User: How does a nanobody grip a site where exposed hydrophobic side chains lie among glutamates, lysines and a glycine-rich loop? The target is cytochrome b5 from Schizophora flies, possibly just one domain of it.

Target: MSKEISLAEVKKHNKSEDLWVVIEDKVYDLTKFLHEHPGGEDSLISVAGRNGTREFVDVGHSQEAREIMKKFLIGNLAASDIKKPSVGGGK

Starting nanobody: DVQLVESGGGLVQPGGSLRLSCAASGRTSGIALMGWFRQAPGKEREFVVAILRAGITFDAVSLEGRFTISRDNAKNTVYLQINSLRPEDTAVYYCASTNYVDLDTLLRVEGYAYWGQGTLVTVSS

Computed backbone of the complex, before any changes:
Amino acid sequence: MSKEISLAEVKKHNKSEDLWVVIEDKVYDLTKFLHEHPGGEDSLISVAGRNGTREFVDVGHSQEAREIMKKFLIGNLAASDIKKPSVGGGK
Amino acid sequence: DVQLVESGGGLVQPGGSLRLSCAASGRTSGIALMGWFRQAPGKEREFVVAILRAGITFDAVSLEGRFTISRDNAKNTVYLQINSLRPEDTAVYYCASTNYVDLDTLLRVEGYAYWGQGTLVTVSS
């Protein structure tokens, strides 16, 4: 959890065989979770190599789901890439 | 369709160990997640452990790591190793699988589409 990863680096990992996402300023490697699962977490696949925080939050994932995500955590989003929270317009 | 057949249940003494097997047949190429659940008399079926095709495992924290899943992809079989058995582990153990993994249900019965008939484990005190 101490490694910082730039959004530019995350964007390189946007394929089913090499798939990273950013959720709530943390970077996850979902390659093994999604690559062999045709049809599954479609909302996570749609944000491959991008910041998918809005999509993840909009689903309303349980605390149990959030604990499961920790198995895929590889680092924190670099501080310069952290977005200010959206006000009233975000989901 | 997928058919799941459990085996290996039986009577065991407290502190003992037991290994259950679950053989999958039918349209197994689509299986994304396989797992084990158990149901004690008078209780709801509860999650024990599961394994992704890629080998990542999930286990119920309350079971204190005594339950280990492994997979033999060549045989389409998963195994449940149960160690340090206790009388409260007495239950029917069910193998389950799903072709679609959902983060909110992968530790829950409703996340699994295919089920075996169950195998009884009895831990005599």
């Amino acid at each position: 959890m101490s490694k910082e990863i730039s959004l530019a680096e995350v964007k390189k990992h946007n394929k089913s065989e090499d798939l990273w996402v950013v959720i709530e300023d943390k970077v996850y490697d979902l390659t093994k979770f999604l690559h062999e699962h045709p049809g599954g977490e479609d909302s996570l696949i749609s944000v491959a190599g991008r910041n998918g925080t809005r999509e993840f939050v909009d689903v309303g994932h349980s605390q149990e789901a959030r604990e499961i995500m920790k198995k895929f955590l590889i680092g924190n989003l670099a501080a310069s890439d952290i977005k200010k929270p959206s006000v009233g317009g975000g989901k | 369709d997928v058919q799941l057949v459990e085996s290996g249940g039986g009577l065991v003494q407290p502190g003992g160990s037991l290994r259950l097997s679950c053989a999958a047949s039918g349209r197994t190429s689509g299986i994304a997640l396989m797992g084990w659940f158990r149901q004690a008399p008078g209780k709801e079926r509860e999650f024990v452990v599961a394994i992704l095709r890629a080998g990542i495992t999930f286990d119920a924290v309350s079971l204190e790591g005594r339950f280990t899943i492994s997979r033999d992809n060549a045989k389409n079989t998963v195994y449940l190793q149960i160690n340090s058995l206790r009388p409260e582990d007495t239950a029917v153990y069910y193998c389950a699988s799903t072709n679609y993994v959902d983060l909110d249900t992968l530790l829950r019965v409703e996340g699994y589409a295919y089920w075996g008939q169950g195998t009884l484990v009895t831990v005599s005190s």

Expert: It has to cover the greasy surface while accommodating the charges and backbone groups around it. Every structure and outcome here reflects a prediction of the interface, not a laboratory measurement. Numbering runs sequentially along each chain, not by an antibody scheme.

User: The binder's Ala54, in CDR2, rests against target Lys32. Would swapping the starting design for the Ala54Gln variant improve our hit?

Expert: No, it's predicted to be a lateral change, so the start remains the running best. Gln54 keeps the contact and adds a hydrogen bond to target Glu36, which may only repay the cost of taking both groups away from water.

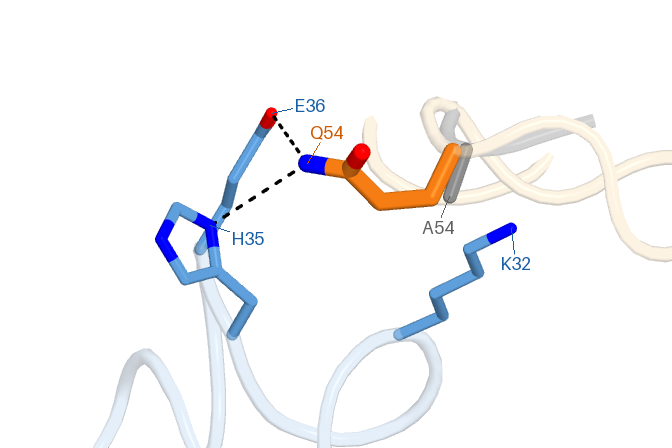
Ala54Gln, with the old side chain gray, the new one orange, and target Lys32, His35 and Glu36 blue. These views use one predicted model apiece and draw its polar contacts as dashes; a bond that most other predictions lack is treated as absent in the text.

User: In CDR2, Arg53 grazes target Glu36, and Phe58 lies against target Ile68 and Lys71. Does Arg53Gln with Phe58Lys cost us anything?

Expert: Yes, much of the predicted binding is lost, and the nanobody has no reliable placement. Putting a charge where a ring covered hydrophobic surface is a plausible cause, though the two mutations can't be separated.

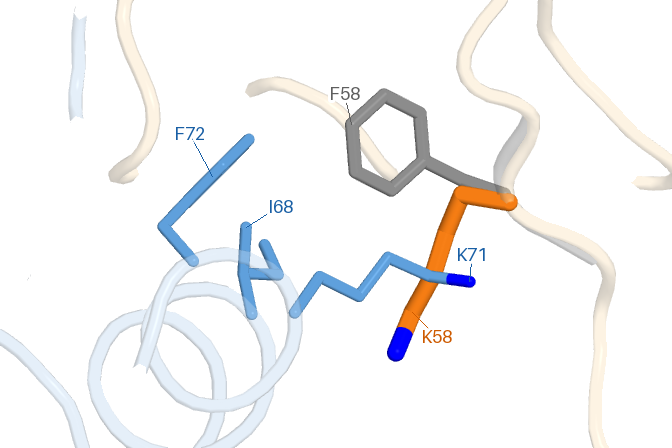
Phe58Lys laid onto the earlier design's pose, beside target Ile68, Lys71 and Phe72.

User: Back to Ala54 and its contact with target Lys32: where does Ala54Ser land relative to the running best?

Expert: Above it in the predictions, so it becomes the running best. Ser54 still touches Lys32 and now hydrogen-bonds to its backbone. A short side chain probably gives up less freedom to make its bond than glutamine does.

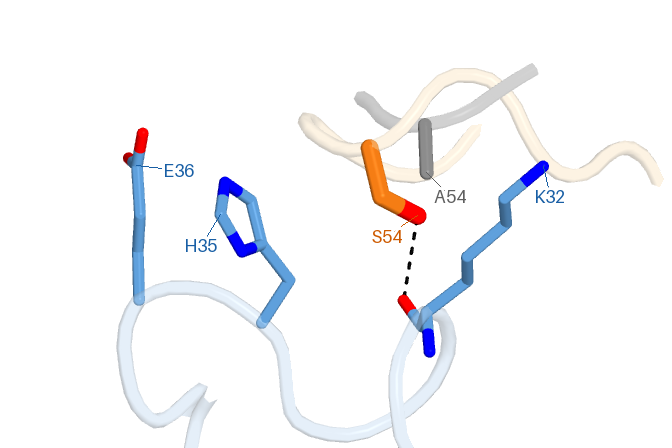
Ala54Ser near target Lys32, His35 and Glu36.

User: Leu52 in CDR2 contacts target Phe33, and Arg108 in CDR3 forms a salt bridge with target Glu64. Would Leu52Val with Arg108Pro improve our hit?

Expert: No, it's a large predicted setback, with no dependable bound arrangement. Valine has less reach, while proline cannot form the salt bridge and may distort the loop. Either could be responsible.

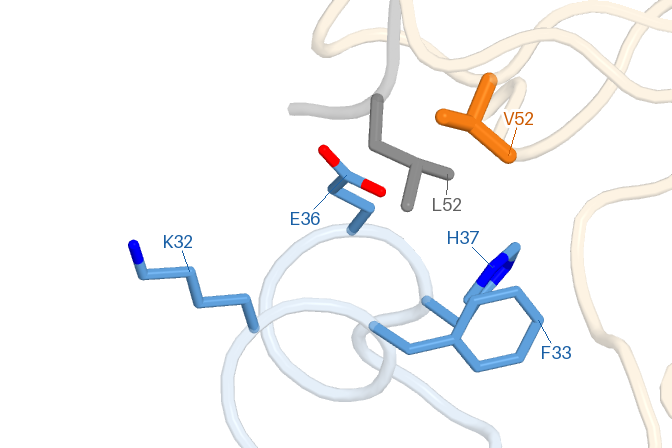
Leu52Val with target Lys32, Phe33, Glu36 and His37.

User: Gly30 in CDR1 has no consistent partner, while Asp102 in CDR3 sits near target Glu41. Does Gly30Ser with Asp102Leu cost us binding?

Expert: No, it gains predicted binding, and both mutations carry forward. Leu102 settles against target Gly40 and Glu41, while Ser30 still lacks a steady contact. Relief of repulsion between neighbouring acids is the likelier explanation, although it isn't isolated and binder Asp104 now sits near Glu41.

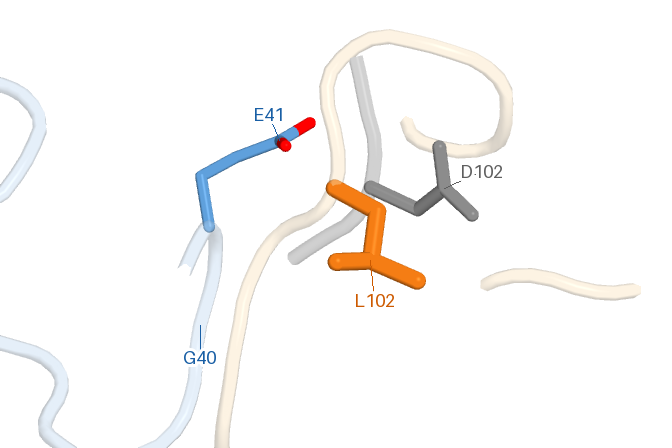
Asp102Leu beside target Gly40 and Glu41.

User: Ser54 bonds to the backbone of target Lys32, and Tyr100 in CDR3 covers target Gly39 and Gly40. Where does Ser54Tyr with Tyr100Gln land?

Expert: Far below the running best, as modelled. Tyr54 touches target Lys32 and Glu36 without the hydrogen bond, and Gln100 only skims target Pro38, Gly39 and Gly40. Glycines leave backbone exposed for a flat ring to cover, so both losses may matter.

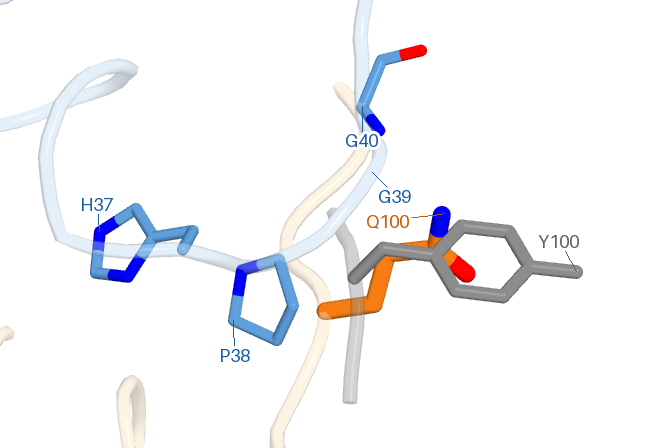
Tyr100Gln with target His37, Pro38, Gly39 and Gly40.

User: Phe58 now contacts target Ile68, Lys71 and Phe72, and Leu106 in CDR3 meets target Phe33 and Ile68. Would Phe58Leu with Leu106Trp be an improvement?

Expert: No, the prediction is a severe setback, with no trustworthy placement. Both positions stay hydrophobic, so shape may be the problem: leucine could cover too little, or tryptophan could crowd the interface.

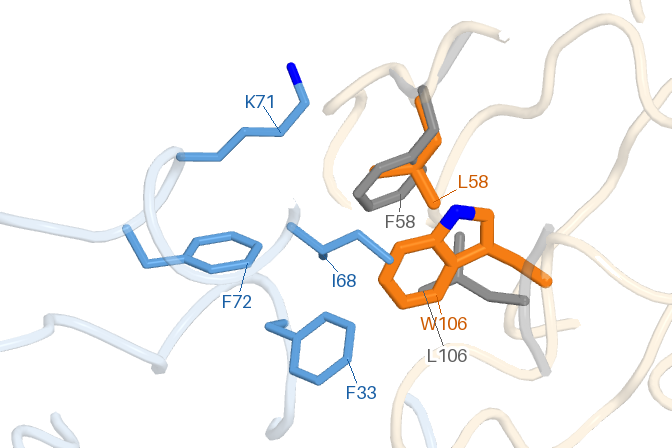
Phe58Leu and Leu106Trp laid onto the earlier design's pose, with target Phe33, Ile68, Lys71 and Phe72.

User: With Ser54 bonded to target Lys32 and Phe58 on that same patch, does Ser54Tyr with Phe58Gln cost us anything?

Expert: Yes, predicted binding falls sharply, and the complex is too uncertain to read contacts from. Presumably it suffers from giving up the small hydrogen-bonding residue, the aromatic cover, or both.

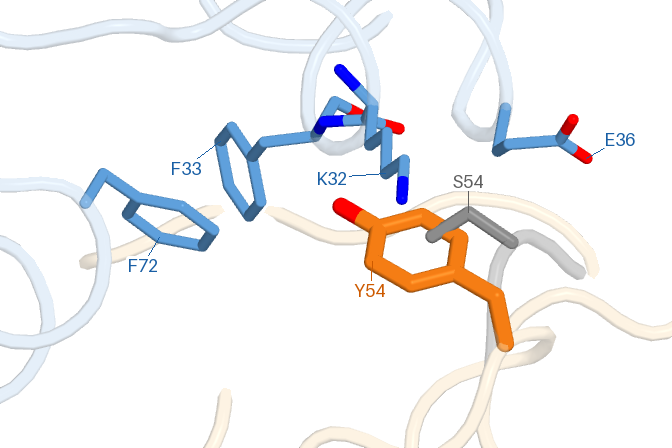
Ser54Tyr with target Lys32, Phe33, Glu36 and Phe72.

User: In CDR3, Asn99 brushes target His37 and Pro38. Asp104 hydrogen-bonds to target His61 and to both the side chain and backbone of Ser62, with Glu41 nearby. Where does Asn99Glu with Asp104Val land?

Expert: Far below the running best, with no convincing bound structure predicted. Valine's side chain cannot make those hydrogen bonds, and Glu99 brings negative charge toward an acidic loop. Either might outweigh any relief from removing the acid at 104.

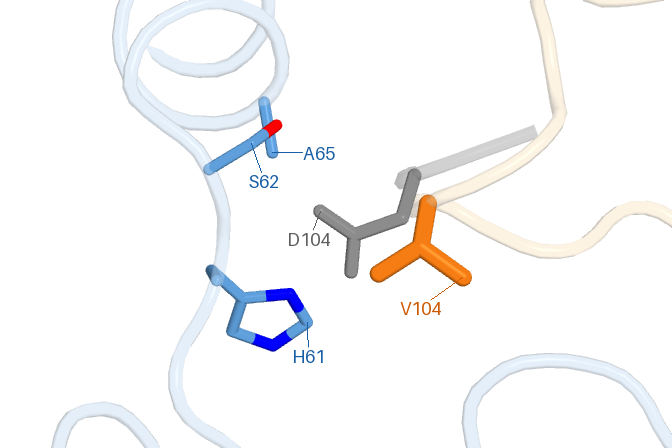
Asp104Val laid onto the earlier design's pose, near target His61, Ser62 and Ala65.

User: Ile56 in CDR2 touches target Lys32 and Phe72, and Leu106 touches target Phe33 and Ile68. Would swapping to Ile56Val with Leu106Met improve our hit?

Expert: Yes, it's a predicted improvement and the new running best. Both positions keep their partners, so the contacts don't explain the gain. Flexible methionine or smaller valine may simply fit more comfortably.

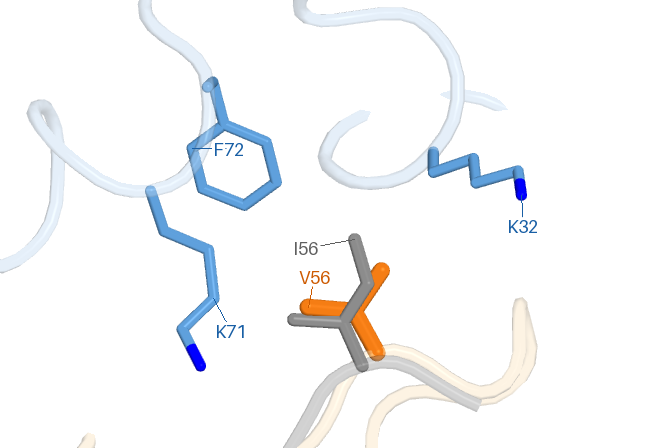
Ile56Val beside target Lys32, Lys71 and Phe72.

User: Leu107 in CDR3 leans on target Glu64 and Ile68. Does Leu107Lys cost us anything?

Expert: Yes, binding is predicted to weaken. Lys107 touches the same residues, but no salt bridge with Glu64 appears. Leucine's branched hydrocarbon probably suits Ile68 better, and a nearby opposite charge doesn't guarantee a pairing.

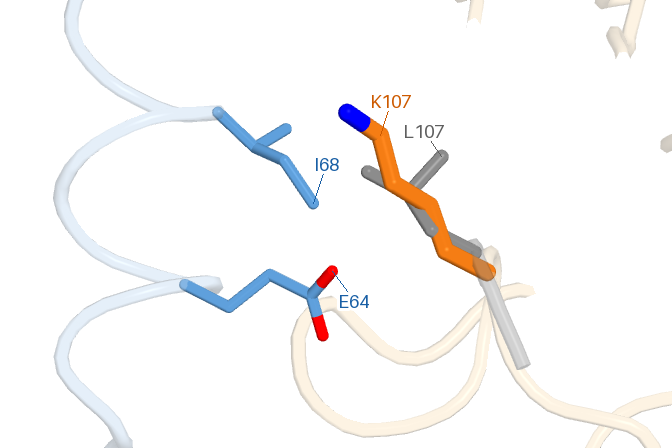
Leu107Lys with target Glu64 and Ile68.

User: Ala32 in CDR1 contacts target His37, and Leu52 contacts target Phe33. Where does Ala32Leu with Leu52Thr land?

Expert: Far below the running best in the predictions. Leu32 still meets His37, but Thr52 makes no lasting contact, and binder Leu102 and Asp104 no longer sit close against target Glu41. Threonine may be too short and polar for Phe33, or the larger Leu32 may shift the binder.

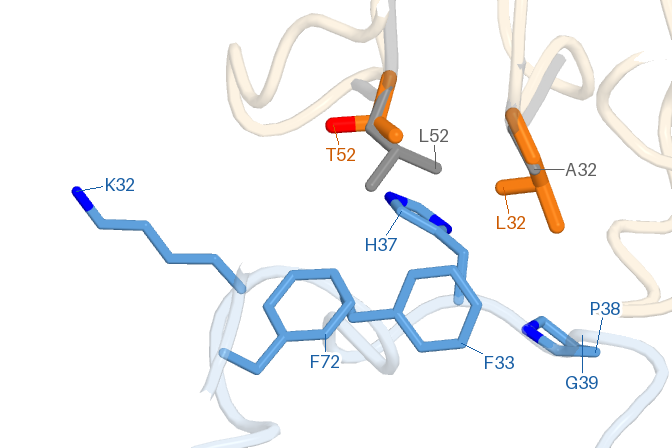
Ala32Leu and Leu52Thr among target residues including Lys32, Phe33 and His37.

User: Ser54 holds the backbone of target Lys32, and Met106 spans target Phe33 and Ile68. Would Ser54Pro with Met106Thr improve our hit?

Expert: No, it's a major computed setback. Pro54 touches Lys32 without the hydrogen bond, and Thr106 reaches only Ile68. Binder Tyr100 also leaves target Gly39. A new contact between binder Leu103 and target Leu44 apparently cannot make up for these losses.

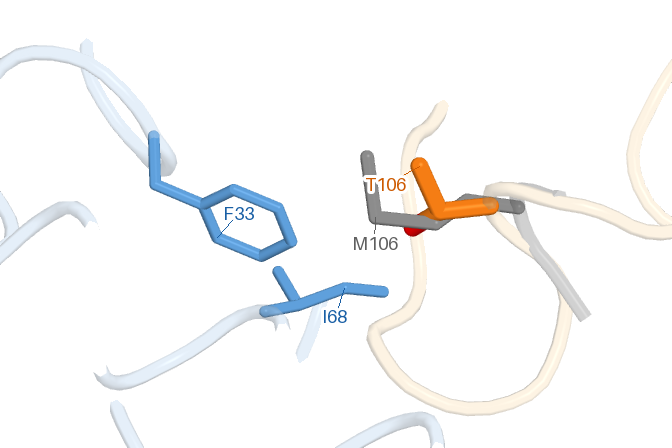
Met106Thr beside target Phe33 and Ile68.

User: Does Ser54Tyr alone, replacing the serine bonded to target Lys32, cost us binding?

Expert: Yes, predicted binding drops. Tyr54 lies against target Lys32 and His35 but lacks the backbone bond, which likely explains serine's advantage. The earlier pairs containing Ser54Tyr fall further, suggesting that Tyr100Gln and Phe58Gln do harm of their own, although the background differs.

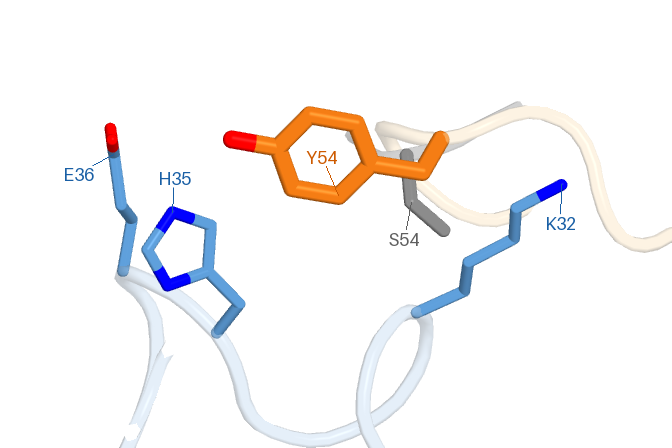
Ser54Tyr near target Lys32, His35 and Glu36.

User: Leu102 rests on target Gly40 and Glu41. Where does Leu102His land relative to the running best?

Expert: On par, as modelled, so leucine stays. His102 touches only Gly40, binder Val101 gains a backbone-to-backbone hydrogen bond with target Gly39, and binder Asp104 is no longer close to Glu41. Such different residues doing equally well suggests that avoiding negative charge at 102 matters more than being hydrophobic.

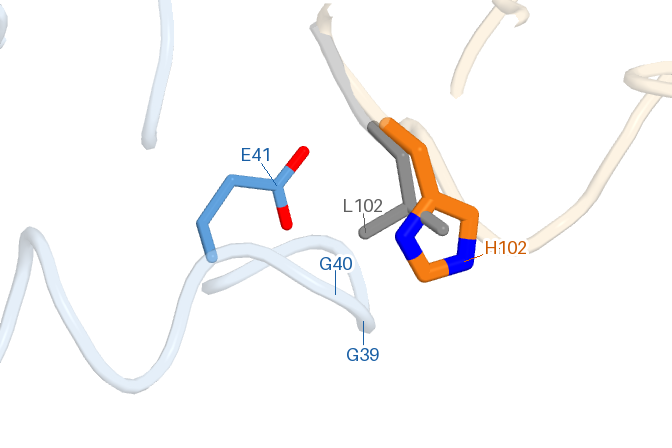
Leu102His with target Gly39, Gly40 and Glu41.

User: In CDR2, Leu52 meets target Phe33, and Thr57 hydrogen-bonds through its backbone to target Lys71. Would Leu52Phe with Thr57Ile improve our hit?

Expert: No, it's a large predicted setback, and the binding position is uncertain. Phenylalanine may be too bulky beside Phe33. Isoleucine retains the backbone groups but could change the loop's shape, so neither takes the blame alone.

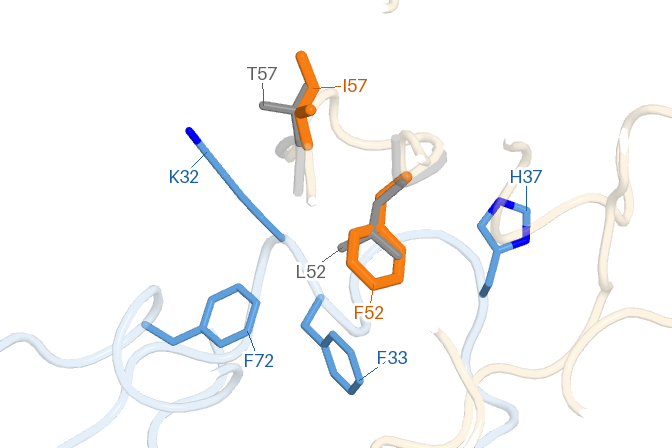
Leu52Phe and Thr57Ile with target Lys32, Phe33, His37 and Phe72.

User: Which design comes out best overall?

Expert: The one carrying Gly30Ser, Ala54Ser, Ile56Val, Asp102Leu and Leu106Met. It is predicted to be far better than the start, with moderate confidence in its interface.

Final nanobody: DVQLVESGGGLVQPGGSLRLSCAASGRTSSIALMGWFRQAPGKEREFVVAILRSGVTFDAVSLEGRFTISRDNAKNTVYLQINSLRPEDTAVYYCASTNYVLLDTMLRVEGYAYWGQGTLVTVSS

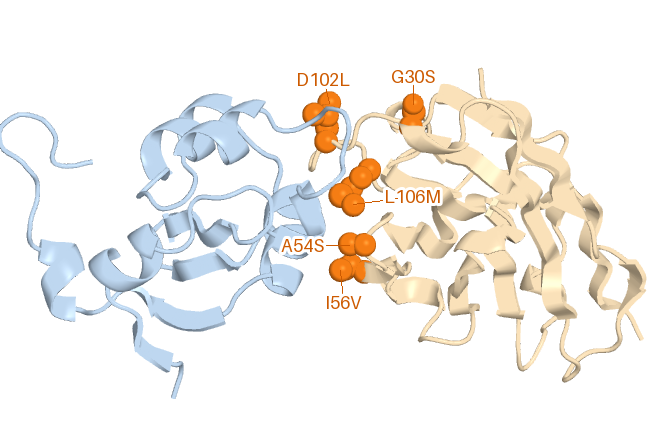
The whole final complex, with the target pale blue, the binder pale orange and the side chains that differ from the start as orange spheres.

User: What does this target want from a binder?

Expert: The predictions favor closely fitted hydrophobic side chains over target Phe33, Ile68 and Phe72, supplied by binder Leu52, Val56, Phe58, Met106 and Leu107. Binder Leu103 reaches broadly across the site, including target Phe33, Ala65, Ile68 and Met69, though no variant tests it.

Around that core, they favor a small hydrogen-bonding residue at binder position 54 and a non-acidic one at 102. They also support keeping Tyr100 on the target's glycine loop, Asp104 on target His61 and Ser62, and Arg108 on target Glu64, though that evidence comes from paired mutations.

They disfavor tyrosine at 54 and lysine at 107. Every variant that replaces Leu52 or Phe58, or puts tryptophan or threonine at 106, also fares far worse, always alongside another mutation. The predictions therefore favor preserving both the size and the hydrophobic character of the core.